The target is a DarT domain-containing protein from Vibrio: MADRDYKSKKLIYHITSIHNLQSILTSGLQTRNQRKPMVDVANHEILNGRELHGLDKMVPFHFFADNPFDGRVQKDHPTETFVFIAVARNVAEQQGWKISAKHPLNGEFKLLDYAAGMDAIDWDLMNKREYTSPEGKSVCMAECLAPQTVPVSDFQRIYVKTPKDKETVESILRDVRVRCNVDVNEWMFAR

The starting binder is a nanobody, numbered sequentially along its chain: QVQLVESGGGLVQPGGSLRLSCAASGSIDDISIMGWYRQAPGKQRELVAHIFGLGSTNYADSVKGRFTISRDNAKNTVYLQMNSLKPEDTAVYYCNERLGGSSWYLRDIIPGYGSWGQGTQVTVSS

Modelled complex:
Amino acid sequence: MADRDYKSKKLIYHITSIHNLQSILTSGLQTRNQRKPMVDVANHEILNGRELHGLDKMVPFHFFADNPFDGRVQKDHPTETFVFIAVARNVAEQQGWKISAKHPLNGEFKLLDYAAGMDAIDWDLMNKREYTSPEGKSVCMAECLAPQTVPVSDFQRIYVKTPKDKETVESILRDVRVRCNVDVNEWMFAR
Amino acid sequence: QVQLVESGGGLVQPGGSLRLSCAASGSIDDISIMGWYRQAPGKQRELVAHIFGLGSTNYADSVKGRFTISRDNAKNTVYLQMNSLKPEDTAVYYCNERLGGSSWYLRDIIPGYGSWGQGTQVTVSS
Repeated sequence: MADRDYKSKKLIYHITSIHNLQSILTSGLQTRNQRKPMVDVANHEILNGRELHGLDKMVPFHFFADNPFDGRVQKDHPTETFVFIAVARNVAEQQGWKISAKHPLNGEFKLLDYAAGMDAIDWDLMNKREYTSPEGKSVCMAECLAPQTVPVSDFQRIYVKTPKDKETVESILRDVRVRCNVDVNEWMFAR
Repeated sequence: QVQLVESGGGLVQPGGSLRLSCAASGSIDDISIMGWYRQAPGKQRELVAHIFGLGSTNYADSVKGRFTISRDNAKNTVYLQMNSLKPEDTAVYYCNERLGGSSWYLRDIIPGYGSWGQGTQVTVSS
């Protein structure tokens, strides 16, 4: 059934570990150039910046949760508790966020302006969520990228997998004195 | 998690050849970048070569023309063919698997993100 219409949806999603939430709710989703990298390994994995092409200065969001990127992250880290931070697409449009219309399978990478990027995404292929081919996975991993810190005031809501996780996130919200809706939606998470 | 096991290291004379293998415990995803890194004593780990899911490759300048990375997804294995070996190639060689694109962001926020093997020693000595 092709009932999906990801182009018409209103949110984009950022996956992160629950252990990062206190910092995120205090300072927003910061770009890497505003955070100190903890580990040298990232610098050694990048030859002359070829893979980054400015991505290290941006905060990534996806057009739907539980895509091949998010699913793989969760599968690879089964002891981590993940959450999704949702931002409205109209915020991204108004602030001039960039779009990568698909995952670079062969090293090619192109950032587009928001309007051009929304036109370039193969929404029909994304709606199929067909993961048996590299191209189907690649389109489902399209990204909307914030070129600056995303403040907490732009967070539309936080999604969690279980009611227990909701209690944890609400405790963190109280501790930092921030108000944000927290919804339980197991279908956005692996398993 | 994918577990990676390197093999094929050893002692070889200058000008010789070795082929390193990296066996993965599960399927290597076509969205993943597979790489070979090396670390000589007292030096930082450095990228030697990496290969994208669809086969495009990049090499460090110091090995270009002498080393070839390849992947066999059916066997869940990545190879590094090392020819014309020099003493400066002496190091522990590590295999690595990572998602491409913006996945670097996760390396800053999830401790231990990415998969590494335990390494295989390559020694080039006359």

All structures and effects described here are a structural model's predictions, plausible but untested by experiment.

Q: What does I109→L/Y113→G do in the binder's CDR3? I109 rests on target T16 and makes a backbone hydrogen bond to N20, while Y113 grazes target H77.

A: Computed binding goes up, making this variant the current lead. L109 keeps the bond and now leans on target R35. Leucine may fit better, or the tyrosine may have been unhelpful bulk.

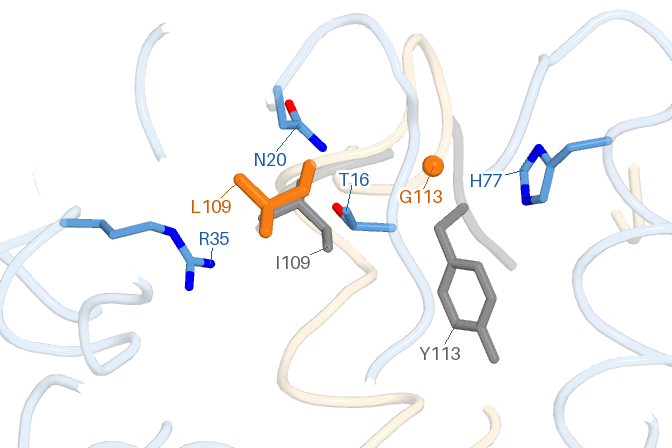
I109→L/Y113→G near target T16, N20, R35 and H77, with old side chains gray, new ones orange and target residues blue. These views use one predicted model apiece and draw its polar contacts as dashes; a bond that most other predictions lack is treated as absent in the text.

Q: How does L99→N/S103→I/Y105→F fare? Binder L99 touches target F69 and R72, and binder S103 also meets F69. Y105 nestles among target H14, T31, R35, V59 and P60, hydrogen-bonding to R35 and the Q30 backbone.

A: Predicted affinity is lower. The binder moves: N99 only brushes target H103, I103 finds a patch around target L55 and P60, and F105 relocates to target R32 and V41. Losing the tyrosine's hydroxyl or the leucine's packing could be responsible.

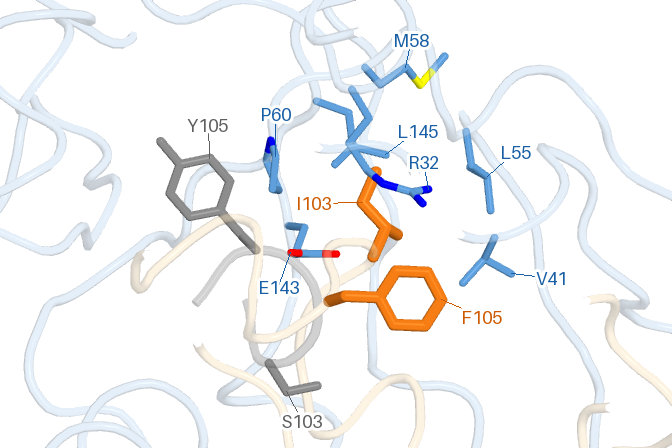
Y105→F and S103→I near target R32, V41, L55 and P60, with the old binder laid onto the new pose.

Q: What about larger side chains, F52→W/L109→F? In CDR2, F52 lies along the target's P104–G107 loop, while L109 contacts target N20 and R35.

A: Computed binding goes down sharply. W52 touches the same loop and F109 adds target H14 and L29, but the pose changes and binder L54 loses its backbone bond to target L105. The extra bulk may pry the interface out of alignment.

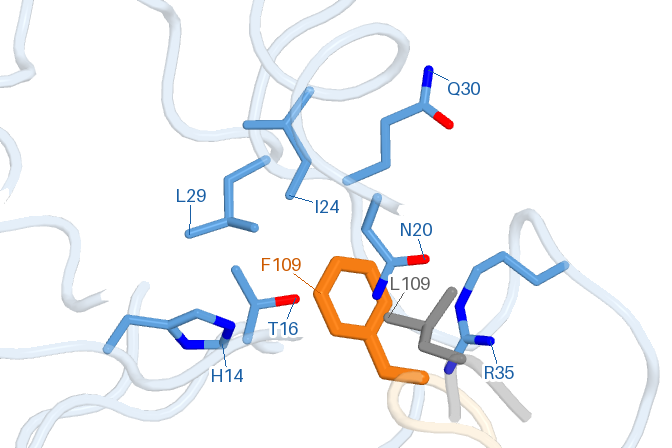
L109→F among target H14, N20, L29 and R35.

Q: What happens when two glycines gain side chains, in G55→V/G101→D? G55 skims target L105 and N106, and G101's backbone hydrogen-bonds to target E143.

A: Predicted binding is greatly reduced. The model cannot place the binder reliably, so there are no new contacts to interpret. Aspartate might repel target E143, or valine might strain CDR2.

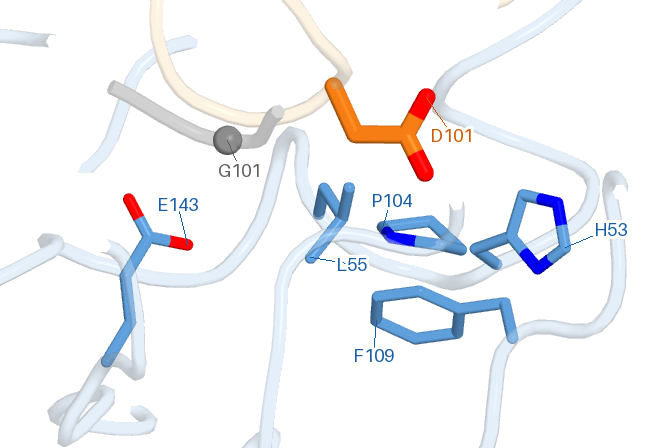
G101→D with target P104, F109 and E143.

Q: And I33→L/L109→I, which restores the original isoleucine at 109? In CDR1, I33 sits against target H103, while L109 leans on target R35.

A: The pair is predicted to diminish binding. In an altered pose, I109 reaches target T16, F69, V73 and F82, but L33 has no lasting partner and Y105 slips off target P60. Those losses may outweigh the gains.

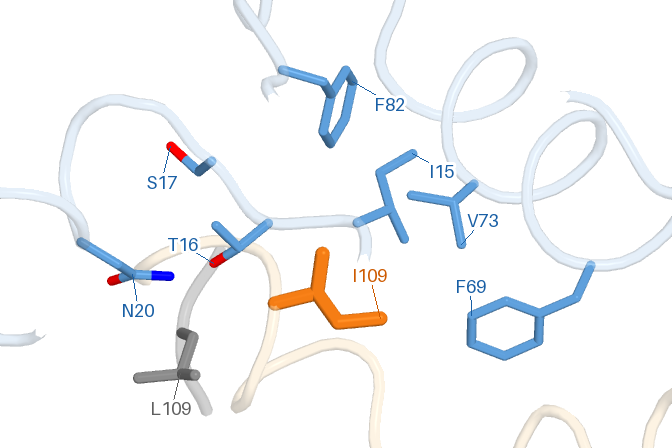
L109→I beside target T16, N20, F69, V73 and F82.

Q: What comes of W104→M/Y105→F/I110→T? W104 touches target R32, E45 and L55, Y105 bonds to target Q30 and R35, and I110 meets target H77, E80 and F82.

A: Predicted affinity falls. The binder repositions, leaving M104 without a stable contact, F105 on target R32 and T110 on target D40. Both variants containing F105 lose the tyrosine's hydrogen bonds, which suggests a role for its hydroxyl without isolating it.

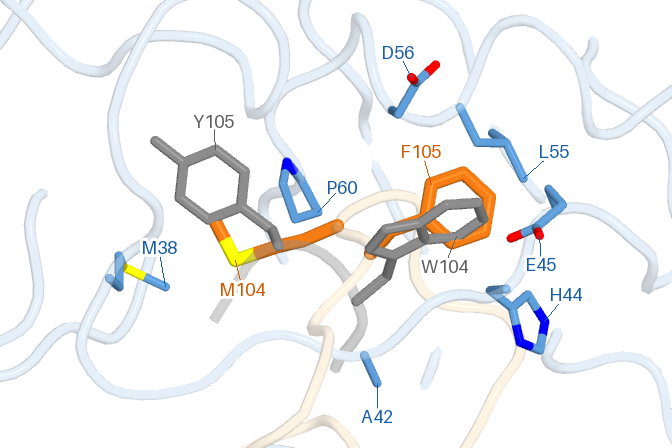
Y105→F and W104→M near target E45, L55 and P60.

Q: How about N58→L/W104→V? N58 in CDR2 has no consistent partner, while W104 lies against target R32, E45 and L55.

A: This is predicted to destabilize the complex. The pose moves, with L58 just skimming target L47 and N48, and V104 hardly reaching target R32 and D56. Valine may be too small to replace the broad tryptophan ring.

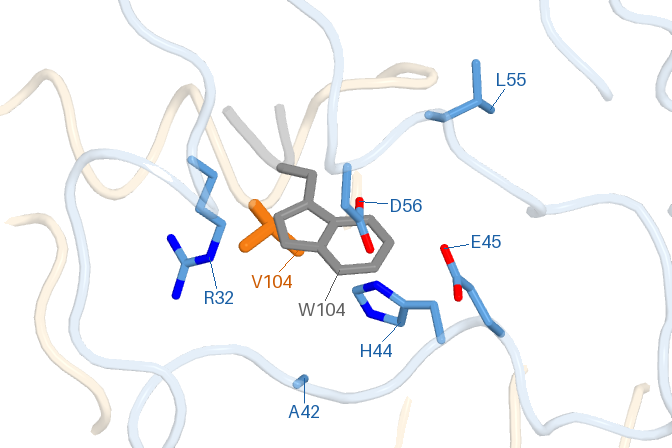
W104→V with target R32, E45, L55 and D56.

Q: What is the effect of I33→V/L54→E/S103→M? I33 touches target H103, and S103 touches target F69. L54 covers target L105, N106 and P134, pairing backbones with L105.

A: Computed binding drops steeply. Neither V33 nor M103 holds a contact, and E54 stays by target L105 and N106 but loses P134 and the backbone bond. A charge probably suits this partly greasy patch poorly, though all three changes remove contacts.

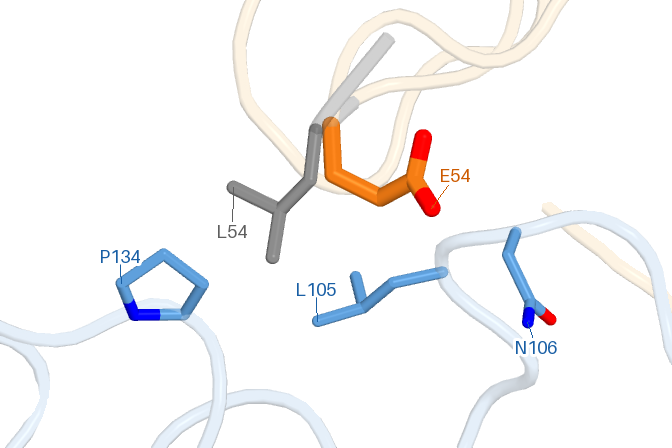
L54→E beside target L105, N106 and P134.

Q: Where does S56→T/Y105→M take us? S56 hydrogen-bonds to target N106, and Y105 sits between target H14, R35 and P60.

A: Predicted binding is reduced. In the rearranged complex, T56 touches target N106 without hydrogen bonding, and M105 merely grazes target R32. Methionine has neither ring nor hydroxyl, a plausible cause, though threonine may contribute.

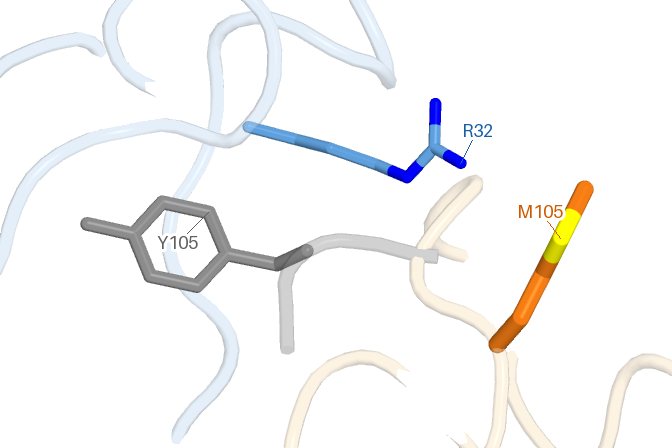
Y105→M near target R32, with the old binder laid onto the new pose.

Q: What follows from D30→E/G53→S/P111→L? D30 touches target P134 and forms a salt bridge with K137. G53 pairs backbones with target L105, and P111 brushes target E80.

A: Computed binding goes down. S53 adds a bond to target L105 and L111 meets target H77, but the binder shifts and E30 lacks the salt bridge. That bridge may depend on side-chain length as well as charge.

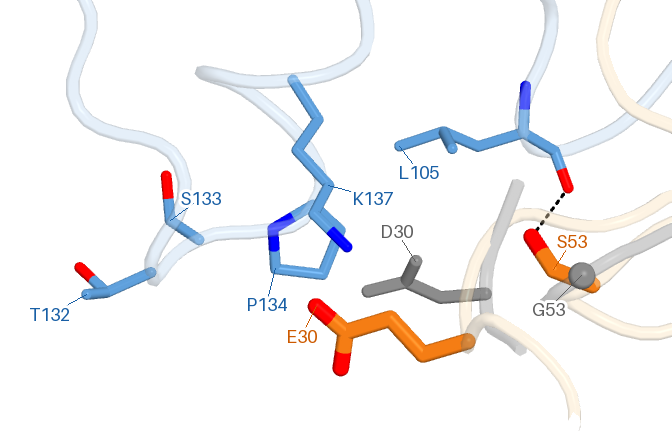
D30→E and G53→S with target L105, P134 and K137.

Q: What does L99→A/S102→K do? L99 rests on target F69 and R72. S102 sits against target P60 and F69, bonding to E143 through both backbone and side chain.

A: Predicted affinity is much lower. A99 retains only target F69, while K102 keeps the packing but loses the bonds to target E143. Despite its opposite charge, lysine forms no salt bridge there, so a short hydroxyl may fit better. Trimming the leucine could also matter.

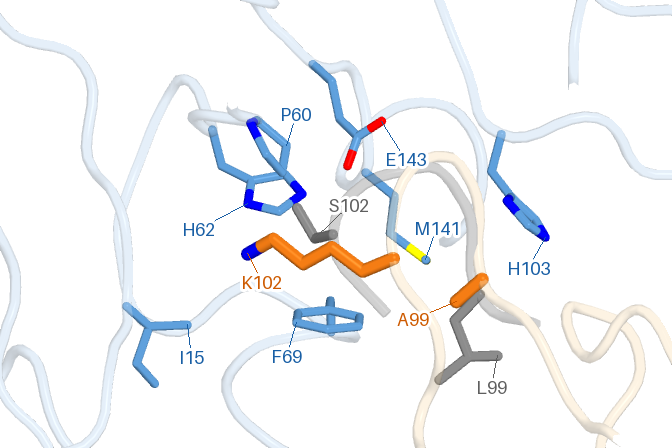
S102→K and L99→A near target P60, F69 and E143.

Q: How does H50→L/R107→Y compare? H50 lightly touches target E51, and R107 lies near target R32.

A: It is predicted to boost binding and becomes the current lead. L50 meets target L47, Y107 settles against target F69, and binder L106 picks up target V73. Relieving repulsion between the arginines and adding hydrophobic contact probably both help.

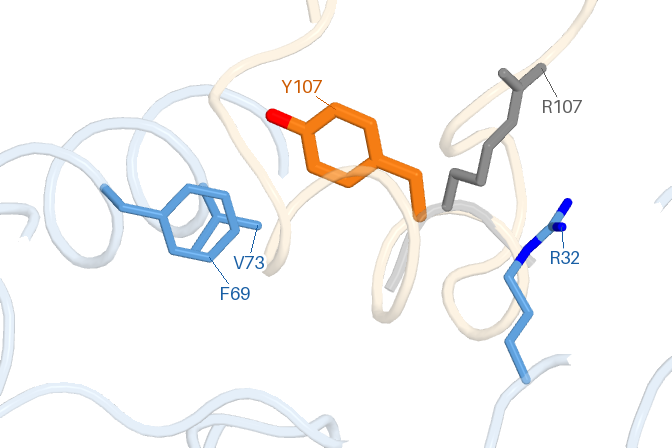
R107→Y with target R32, F69 and V73.

Q: What about S103→Y/L109→G? S103 now only grazes target F69, while L109 holds target N20 and R35.

A: Predicted binding weakens. The binder changes position, with Y103 making only glancing contact near target R32, M58 and P60, and G109 losing both of leucine's partners. A side chain at 109 may help seat CDR3.

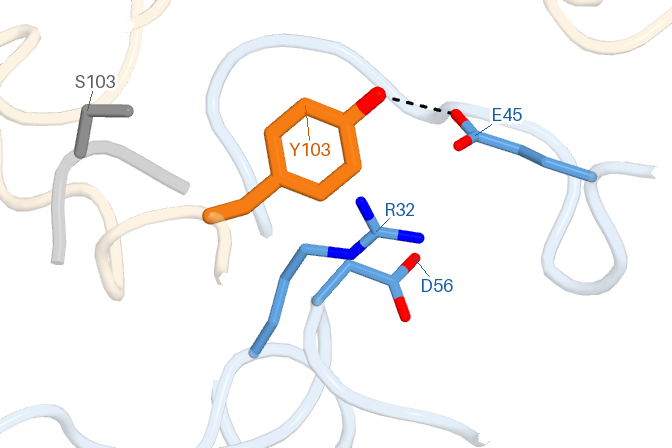
S103→Y near target R32, E45 and D56, with the old binder laid onto the new pose.

Q: And S102→Q/P111→H? S102 touches target F69 and hydrogen-bonds to H62 and E143. P111 skims target H77 and E80.

A: These changes are predicted to destabilize the complex severely. The pose alters, Q102 makes none of serine's bonds, and H111 scarcely reaches target H14 and I15. Again a longer residue at 102 seems to fit poorly, although removing proline may also reshape the loop.

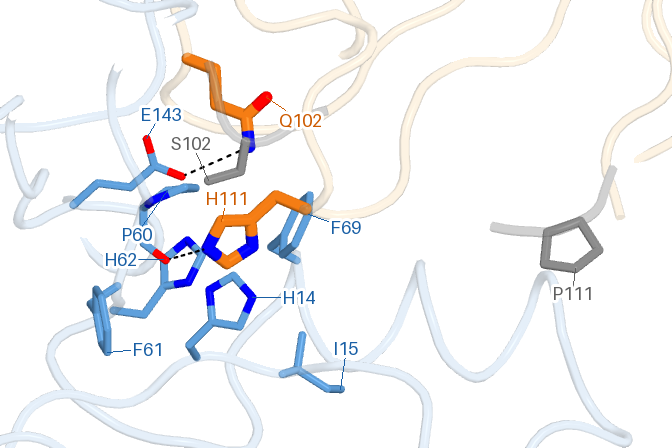
S102→Q/P111→H near target H14, I15, H62 and E143, with the old binder laid onto the new pose.

Q: What happens with G100→S/G101→P/I110→L? G100 brushes target H103 and E143, G101 makes a backbone bond to target E143, and I110 contacts target H77, E80 and F82.

A: Predicted binding is improved, and this variant takes over as the current lead. P101 gives up the bond but presses against target I46, P104 and F109. L110 keeps target H77 and F82, S100 makes only light contact, and binder L99 gains a backbone bond to target H103. Proline may fill a hydrophobic spot while stiffening CDR3, but its share cannot be separated.

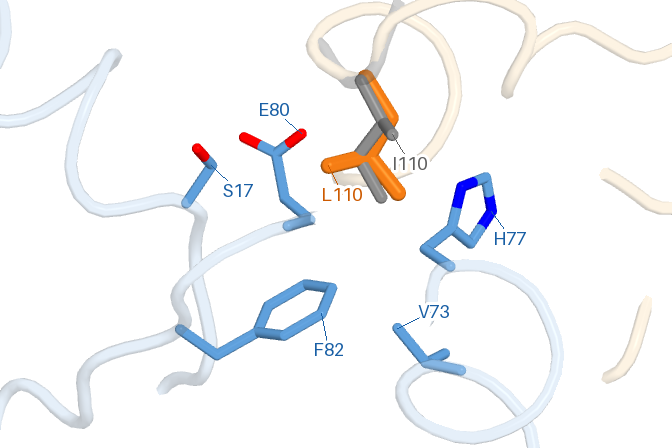
I110→L beside target H77, E80 and F82.

Q: How does F52→I/S100→L turn out? F52 spans target I46, P104, N106 and G107. S100 sits loosely by target F69, H103, M141 and E143.

A: Computed binding goes far down. L100 engages target F69, H103 and M141, but I52 keeps only target G107, and binder L54 lets go of target L105. CDR2 may need the flat ring, or the larger residue at 100 may crowd its neighbors.

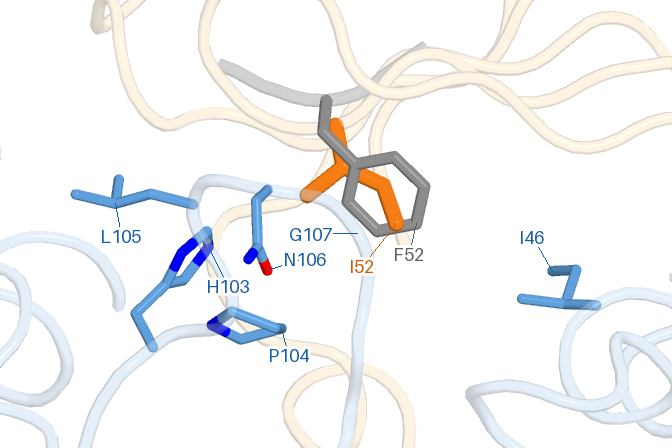
F52→I with target I46, P104, N106 and G107.

Q: What results from L50→I/S56→R? L50 now just grazes target I46 and L47. S56 lies against target N106 and bonds to its backbone.

A: Predicted binding is essentially unchanged, so the current lead stays. I50 is as loosely engaged as leucine was, and R56 still touches target N106, bonding through its own backbone. Such similar contacts may explain the tie.

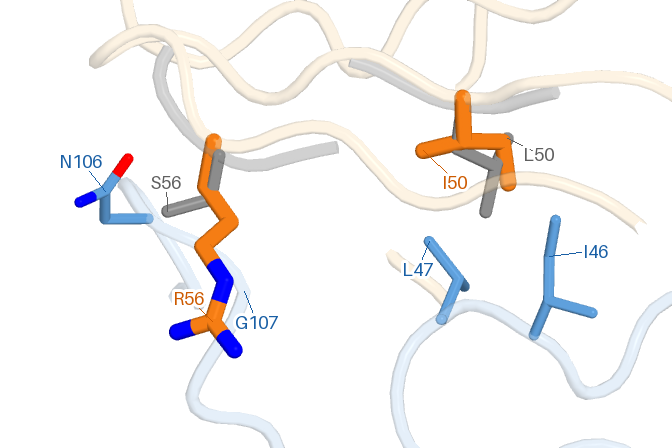
S56→R and L50→I near target I46, L47 and N106.

The best design overall carries H50→L/G100→S/G101→P/R107→Y/I109→L/I110→L/Y113→G. Its interface is modelled with confidence, and its predicted affinity is far higher than the starting binder's.

Its sequence is: QVQLVESGGGLVQPGGSLRLSCAASGSIDDISIMGWYRQAPGKQRELVALIFGLGSTNYADSVKGRFTISRDNAKNTVYLQMNSLKPEDTAVYYCNERLSPSSWYLYDLLPGGGSWGQGTQVTVSS

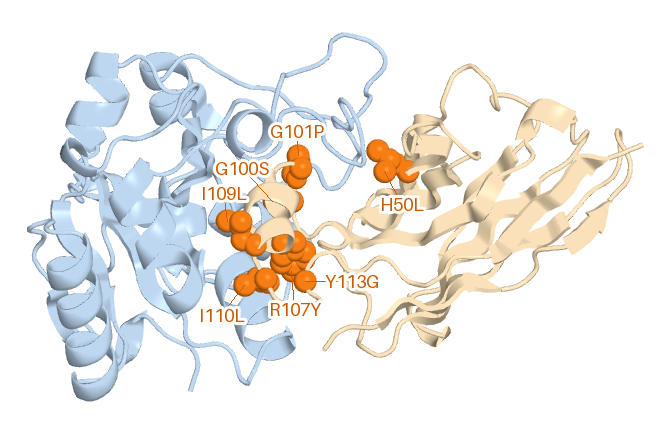
The whole final complex, with the target pale blue, the binder pale orange and side chains that differ from the start as orange spheres.

So what does this target want? In CDR3, the predictions favor tyrosine at 105, bonding to target Q30 and R35, and a small serine at 102 facing target E143. Hydrophobic residues surround them: L99 on target F69, P101 on target I46 and F109, W104 on target V41, and L110 on target F82. Medium-sized leucine is favored at 109 and uncharged tyrosine at 107. Because the changes came in groups, each preference is an inference.

Elsewhere, the favored designs hold the target's P104–G107 loop with binder F52, G53 and L54, and target H103 with binder I31 and I33. Acidic binder residues meet the target's positive charges: D29 and D30 with K137, E97 with R72, and D108 with R32 and R35.

The predictions argue against replacing binder Y105, lengthening 102, shrinking 99 or 104, resizing 52 or 109, adding acids at 54 or 101, and leaving a positive charge beside target R32. Extra local contact is a poor guide when it displaces the rest of the binder.